Mutating a minibinder against a jacalin-type lectin domain

The target is a jacalin-type lectin domain-containing protein from the fungus Sistotremastrum, possibly just one domain of it.

Target sequence: MSELSGIFEYQPLPPNHSIYARFNIGSLSFEYTGSISSHSGNNIPLSSQYATVYFNNFGELIGQSTFQGTIGTIDRLTVEIKLSSGVLIRALLSSTYFPAAEIGGVGSWRLIQSSGTSIHSQAPED

Starting binder, 63 residues in three helices: NEEEESSKEKMKELFRIFKKMFKNGKEEDSEKFESNLDILEEFLESSDDEEDKELLEYLKSLR

Predicted structure:
Amino acid sequence: MSELSGIFEYQPLPPNHSIYARFNIGSLSFEYTGSISSHSGNNIPLSSQYATVYFNNFGELIGQSTFQGTIGTIDRLTVEIKLSSGVLIRALLSSTYFPAAEIGGVGSWRLIQSSGTSIHSQAPED
Amino acid sequence: NEEEESSKEKMKELFRIFKKMFKNGKEEDSEKFESNLDILEEFLESSDDEEDKELLEYLKSLR
Repeated sequence: MSELSGIFEYQPLPPNHSIYARFNIGSLSFEYTGSISSHSGNNIPLSSQYATVYFNNFGELIGQSTFQGTIGTIDRLTVEIKLSSGVLIRALLSSTYFPAAEIGGVGSWRLIQSSGTSIHSQAPED
Repeated sequence: NEEEESSKEKMKELFRIFKKMFKNGKEEDSEKFESNLDILEEFLESSDDEEDKELLEYLKSLR
């Protein structure tokens, strides 16, 4: 089990309707952008500077995966997002978030080097 | 076995992306390339995952 630190953003309102997470190792960034297709509960946007991704190997941080998660779990201070690949994204909130939001959708990973070079991971069947 | 095949395909894609990124980075900024590689290798050396060990060996070969 490996971990990377990063950020998480929840933007449920139009035009975004999305989640975003970015995790760094050195000058490399693994970005996950997910489009929300299933939503109930709180729709107030938030961001966290204290996100962690849990994964077994770097191959899990490329391509497409579905996500399901809760914003405002564990004493209303936690975001938990599970990807269909088995990856877990967890973020800590600076204040309580109530009521909770339940979200789901589809997203994809993108690998970026901080010098401005963008290197796309391709979806397997797209 | 389908999970193993999918994991293999993801690792091949990851190798291709890193090969392209590091080849380009090495030509533009060799100091940044070496620094990025050092950081990633250190992280992978602490991992017990067999696929991470394969990536580690691959990254060492890029030097």

The site spanned strands, loops and short helices on the target. It combined nonpolar residues, including Ile25, Leu28, Phe58, Ile62 and Leu111, with polar ones such as Ser27, Asn57 and Gln113. All structures and mutation effects here came from computer predictions, with nothing measured. Each mutant was compared with the parent sequence, meaning the best design up to that point.

1. Leu14→Arg. Leu14, in the binder's first helix, lay against target Phe58 and Ile62. The mutation was expected to hurt and was dropped. The mutant could not be placed reliably on the target, plausibly because a long, charged side chain suited those nonpolar neighbours poorly.

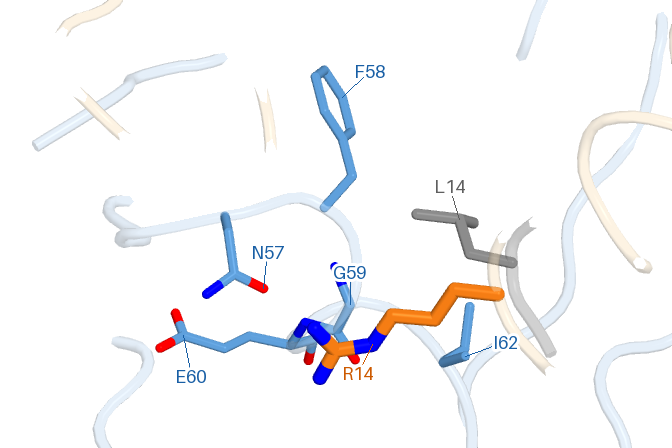
Leu14→Arg overlaid on the parent's pose near target Phe58, Gly59 and Ile62, with the old side chain gray, the new one orange and target residues blue. In every panel, a dashed line is a polar contact in that particular model; the text goes by what most predictions agree on, which may be fewer bonds.

2. Asp29→Asn + Asp49→Asn + Asp52→Met. On the binder, loop residue Asp29 had no steady target contact, while Asp49 (also in a loop) and Asp52 (third helix) both met target Asn57. This set was expected to hurt, so the parent stayed. Its binding mode was uncertain. Removing two carboxylates beside Asn57 may have cost polar interactions, but no single mutation could be blamed.

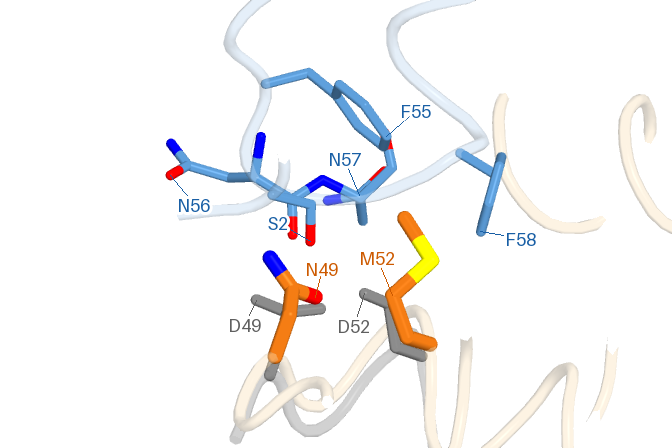
Asp52→Met and Asp49→Asn overlaid on the parent's pose near target Asn56, Asn57 and Phe58.

3. Glu13→His + Lys32→Glu + Leu55→Phe. These spanned all three binder helices: Glu13 touched target Ile62, Lys32 hydrogen-bonded to target Ser114, and Leu55 touched target Phe58. Together they were expected to help, and this became the parent sequence. His13 and Phe55 kept the same partners, while Glu32 hydrogen-bonded to target Ser27 and Ser115. Binder Asn36 also reached target Leu28. A carboxylate accepting bonds from serines, or an aromatic ring beside Phe58, could each have contributed.

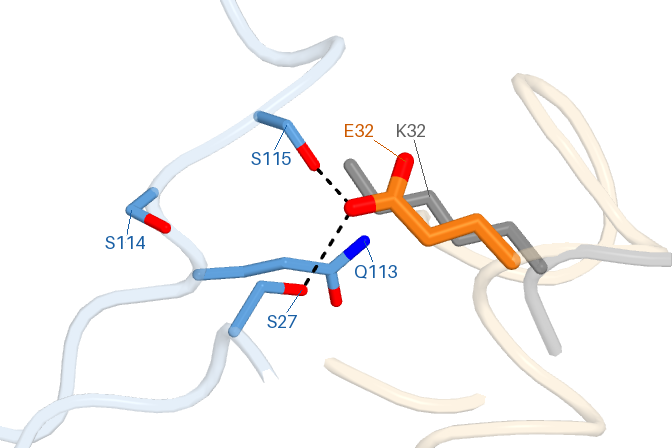
Lys32→Glu with target Ser27, Gln113, Ser114 and Ser115.

4. Lys10→Asn + Glu51→Asn. Lys10, in the binder's first helix, only grazed target Gly59, Ile62 and Ser85, and Glu51, in the third, hydrogen-bonded to target Asn57. The pair was expected to help and was carried forward. Asn10 sat against Gly59 and Ile62 and hydrogen-bonded to the Gly59 backbone, while Asn51 still touched Asn57 without its bond. A short amide may have anchored better than a flexible lysine, though neither mutation was tested alone.

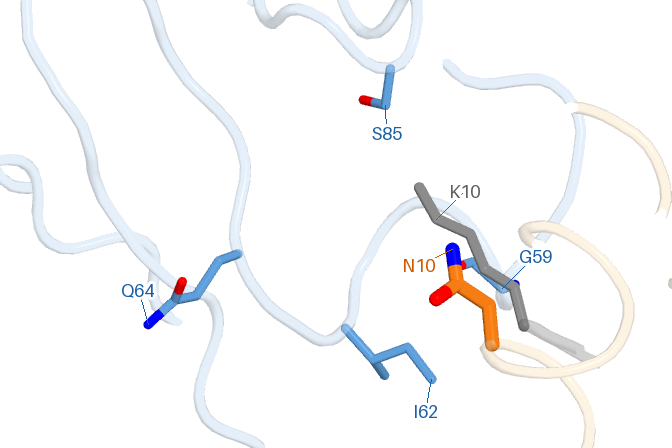
Lys10→Asn with target Gly59, Ile62, Gln64 and Ser85.

5. Leu14→Ile + Ile17→Glu + Leu40→Phe. In the binder's first helix, Leu14 contacted target Phe58 and Ile62, and Ile17 contacted target Ile119. Leu40, in the second, met target Phe58. The combination was expected to hurt badly and was discarded. No dependable complex emerged. Reshaping two nonpolar contacts while charging a third probably disrupted the fit.

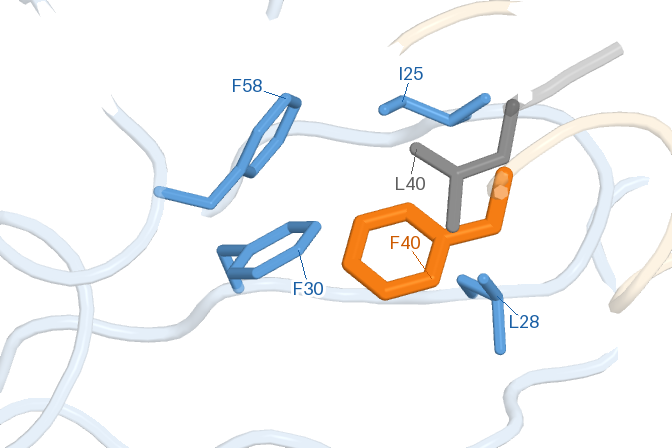
Leu40→Phe with target Ile25, Leu28, Phe30 and Phe58.

6. Asp49→Asn. The binder's loop aspartate lay against target Asn56 and Asn57, hydrogen-bonding to the latter. Swapping it for the amide was expected to hurt, and Asp49 stayed. Asn49 touched both residues but bonded to the Asn56 backbone instead. Since the side chains are almost the same size, the charge or the bond to Asn57 probably mattered.

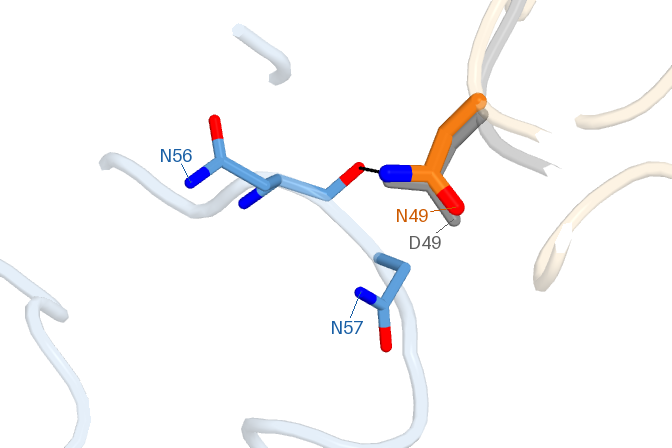
Asp49→Asn with target Asn56 and Asn57.

7. Gly25→Ile. This glycine, late in the binder's first helix, had no regular partner on the target. The mutation was expected to help, giving a new parent sequence. Binder Ile25 now rested against target Gln113. Elsewhere, binder Phe18 gained target Phe30, binder Phe22 gained target Leu28, and binder Leu40 moved from target Phe58 to target Ile25. The added side chain likely filled empty space and may have steadied the helix.

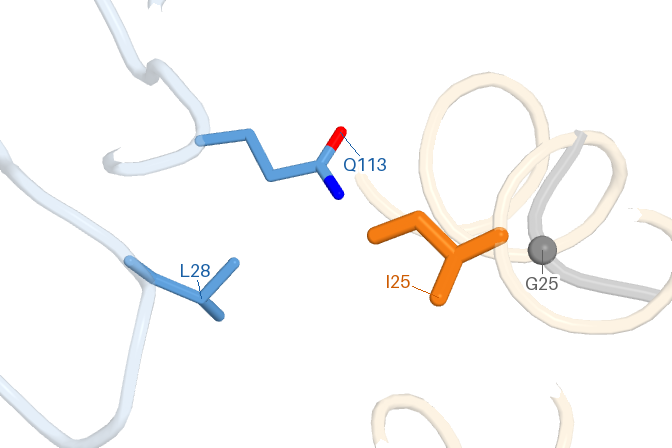
Gly25→Ile with target Leu28 and Gln113.

8. Lys20→Ala. Lys20, in the binder's first helix, just brushed target Asp126. Shortening it was expected to hurt a great deal, so the lysine was retained. Ala20 made no steady target contact. Lost charge attraction may have played a part, but so faint a contact did not explain so large an effect.

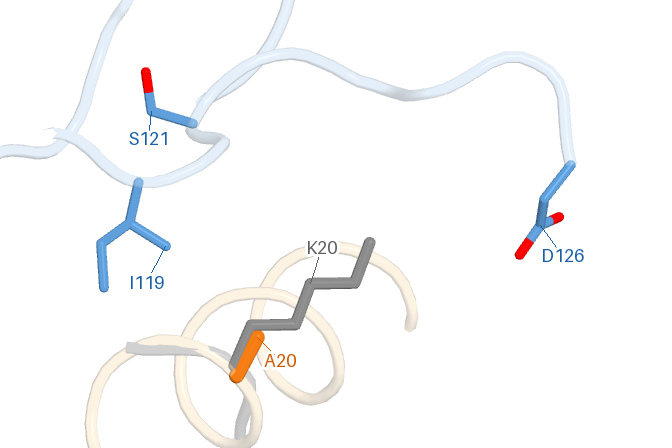
Lys20→Ala with target Ile119, Ser121 and Asp126.

9. Asn24→Lys. Asn24, also in the binder's first helix, had no consistent contact with the target. Lysine was expected to help and joined the parent sequence. It found no steady partner either, so contacts offered no explanation. Lysine's greater preference for helices was one possibility.

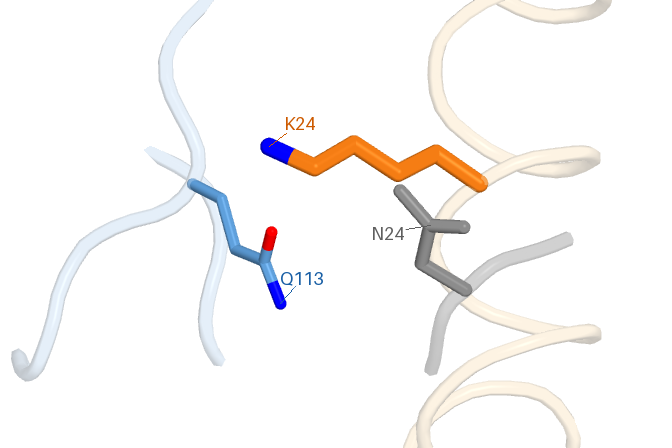
Asn24→Lys with target Gln113.

10. Asn51→Lys + Phe55→Tyr. In the binder's third helix, Asn51 touched target Asn57 and Phe55 touched target Phe58. These mutations were expected to hurt and were not kept. Both contacts survived, and Tyr55 added a hydrogen bond to the target's Gly59 backbone. However, binder Phe18, Glu32 and Leu40 lost contacts with target Phe30, Ser27 and Ile25, respectively. Those losses may have outweighed the gains, which included Leu40 returning to Phe58.

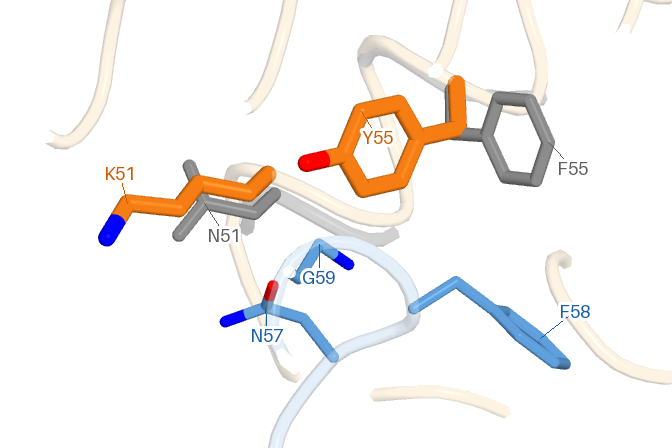
Phe55→Tyr and Asn51→Lys with target Asn57, Phe58 and Gly59.

11. Leu40→Tyr + Asn51→Ser + Phe55→Ser. Binder Leu40, Asn51 and Phe55 contacted target Ile25, Asn57 and Phe58, respectively. The mutant was expected to hurt severely, leaving the parent in place. The prediction settled on no trustworthy arrangement. Tyrosine may have crowded a nonpolar spot while Ser55 left Phe58 less covered, but the effects could not be separated.

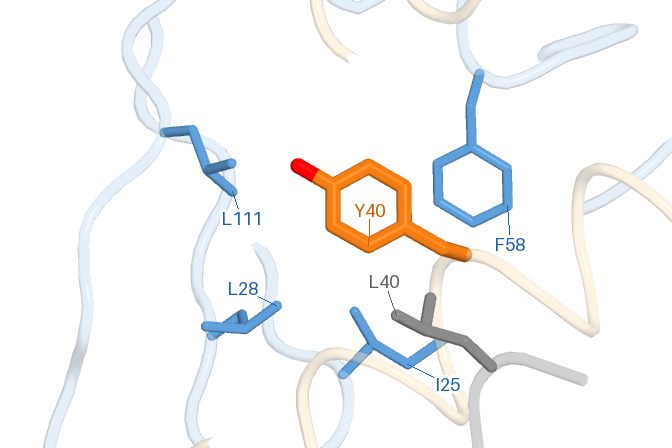
Leu40→Tyr overlaid on the parent's pose near target Ile25, Leu28, Phe58 and Leu111.

12. Leu14→Arg. This mutation recurred in the updated parent, where binder Leu14 still lay against target Phe58 and Ile62. Here it was expected to hurt greatly and was again dropped. The binder shifted, with Arg14 leaving Phe58, touching target Gly59 and Ile62, and hydrogen-bonding to the Ile62 backbone. New contacts formed nearby, but binder Ile17 lost target Leu111 and binder Glu32 lost its bond to target Gln113. Accommodating the charge apparently pulled the interface out of register.

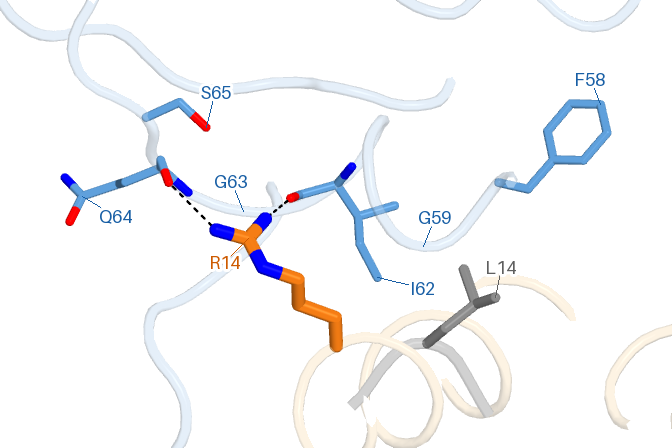
Leu14→Arg with target Phe58, Gly59, Ile62 and Gln64.

13. Met21→Leu. From the binder's first helix, Met21 reached target Leu28, Leu111, Ile112 and Gln113. Leucine was expected to make little difference, and the parent was unchanged. Leu21 kept only Leu111, and binder Ile17 lost target Ile62. Methionine's extra reach therefore seemed dispensable.

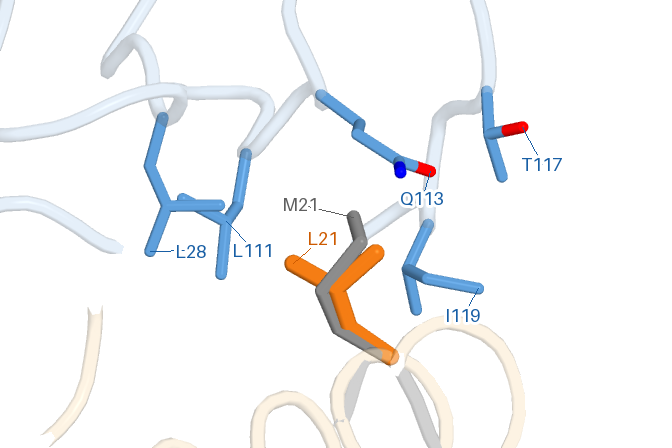
Met21→Leu, with the parent overlaid on the mutant's pose, near target Leu28, Leu111 and Gln113.

14. Asp52→Phe. Asp52, in the binder's third helix, touched target Asn57 and hydrogen-bonded to the backbone of target Phe58. The substitution was expected to hurt heavily and was rejected. The mutant had no reliable placement. Phenylalanine, like the earlier methionine, is larger and cannot replace a carboxylate's hydrogen bond, suggesting that this spot needed a small polar group.

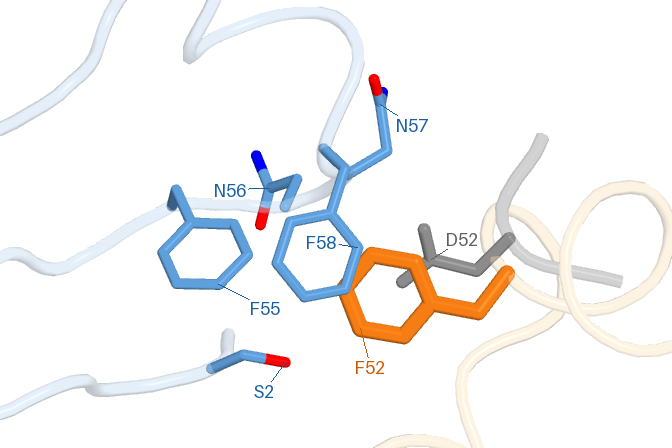
Asp52→Phe with target Phe55, Asn56, Asn57 and Phe58.

15. Glu32→Tyr + Asn51→Arg. Glu32, in the binder's second helix, hydrogen-bonded to target Ser27 and Gln113, while binder Asn51 touched target Asn57. The pair was expected to hurt a lot, so neither was adopted. Tyr32 kept the Ser27 bond but merely leaned on Gln113, Arg51 still met Asn57, and binder Ile17 lost target Ile62. The missing Gln113 bond or a long, positive residue at 51 could have been responsible.

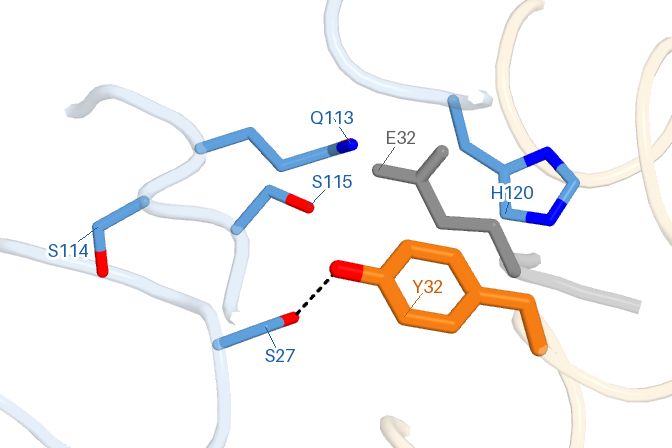
Glu32→Tyr with target Ser27, Gln113, Ser115 and His120.

16. Phe18→Tyr + Met21→Leu. In the binder's first helix, Phe18 contacted target Phe30 and Leu111, and Met21 contacted target Leu28, Leu111, Ile112 and Gln113. This mutant was expected to help and became the parent sequence. Tyr18 kept both partners, and Leu21 kept only Leu111. Binder Asn10 bonded to the target's Gly59 backbone, binder Leu14 gained Gly59, and binder Leu40 gained target Leu28. Because Met21→Leu alone had been neutral, Tyr18 probably drove the gain, perhaps by subtly reseating the helix.

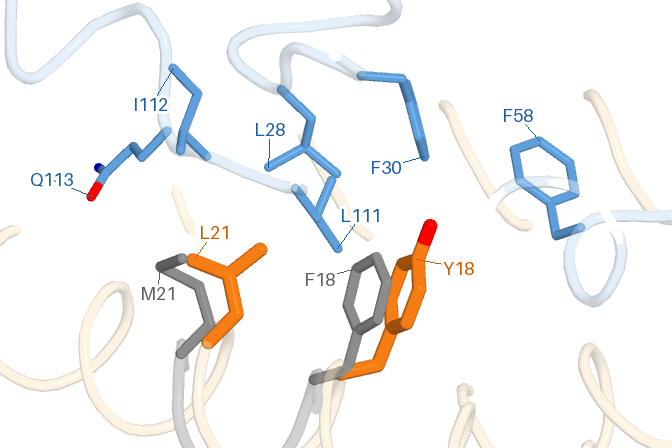
Met21→Leu and Phe18→Tyr with target Leu28, Phe30, Leu111 and Gln113.

17. Asn10→Gly + Leu14→Val. Binder Asn10 hydrogen-bonded to the target's Gly59 backbone, and binder Leu14 covered target Phe58, Gly59 and Ile62. The two mutations were expected to hurt sharply and were discarded. Gly10 had no steady contact, Val14 fell short of Phe58, and binder His13, Ile17 and Phe22 each lost a target partner. Both new residues are smaller and less suited to helices, so either could have loosened the fit.

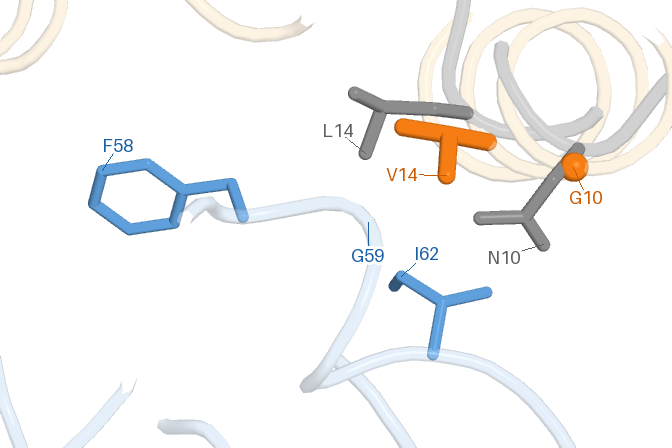
Leu14→Val and Asn10→Gly with target Phe58, Gly59 and Ile62.

The best design overall was mutant 16, with a confidently modelled interface and far better predicted binding than the start. It carried Lys10→Asn + Glu13→His + Phe18→Tyr + Met21→Leu + Asn24→Lys + Gly25→Ile + Lys32→Glu + Glu51→Asn + Leu55→Phe.

Final sequence: NEEEESSKENMKHLFRIYKKLFKKIKEEDSEEFESNLDILEEFLESSDDENDKEFLEYLKSLR

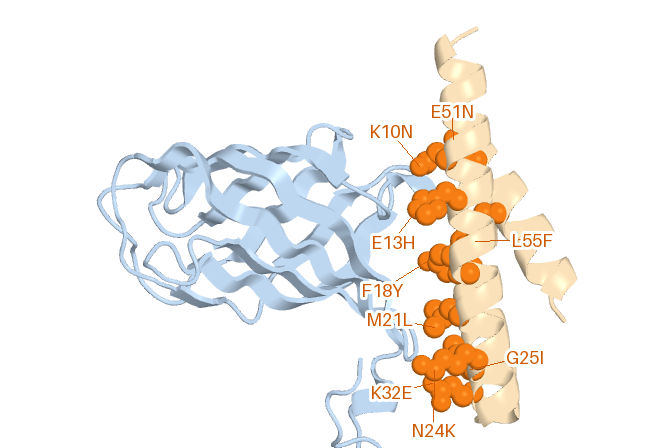
The whole final complex, with the target pale blue, the binder pale orange and side chains that differ from the start as orange spheres.

Overall, the predictions favored nonpolar cover for target Phe58, supplied by binder Leu14, Leu40, Phe43, Leu44 and Phe55. Binder Ile17, Tyr18, Leu21 and Phe22 extended that cover across target Ile62, Leu111, Phe30 and Leu28, and isoleucine at binder position 25 filled space beside target Gln113. Phe43 and Asn36 made many of the binder's contacts but were never varied.

Around that core, the predictions favored compact polar groups on the binder: Asn10 at the target's Gly59 backbone, Glu32 and Asn36 at target Ser27, and Asp49 and Asp52 around target Asn57. Lysines at binder positions 20 and 24 were also preferred, for unclear reasons.

The clearest things to avoid on the binder were arginine at 14, alanine at 20, asparagine at 49 and phenylalanine at 52. Aromatics at 40, positive residues at 51 and beta-branched residues at 14 also fared poorly, though only in combinations. A new hydrogen bond was not predicted to pay off when established contacts were lost along with it.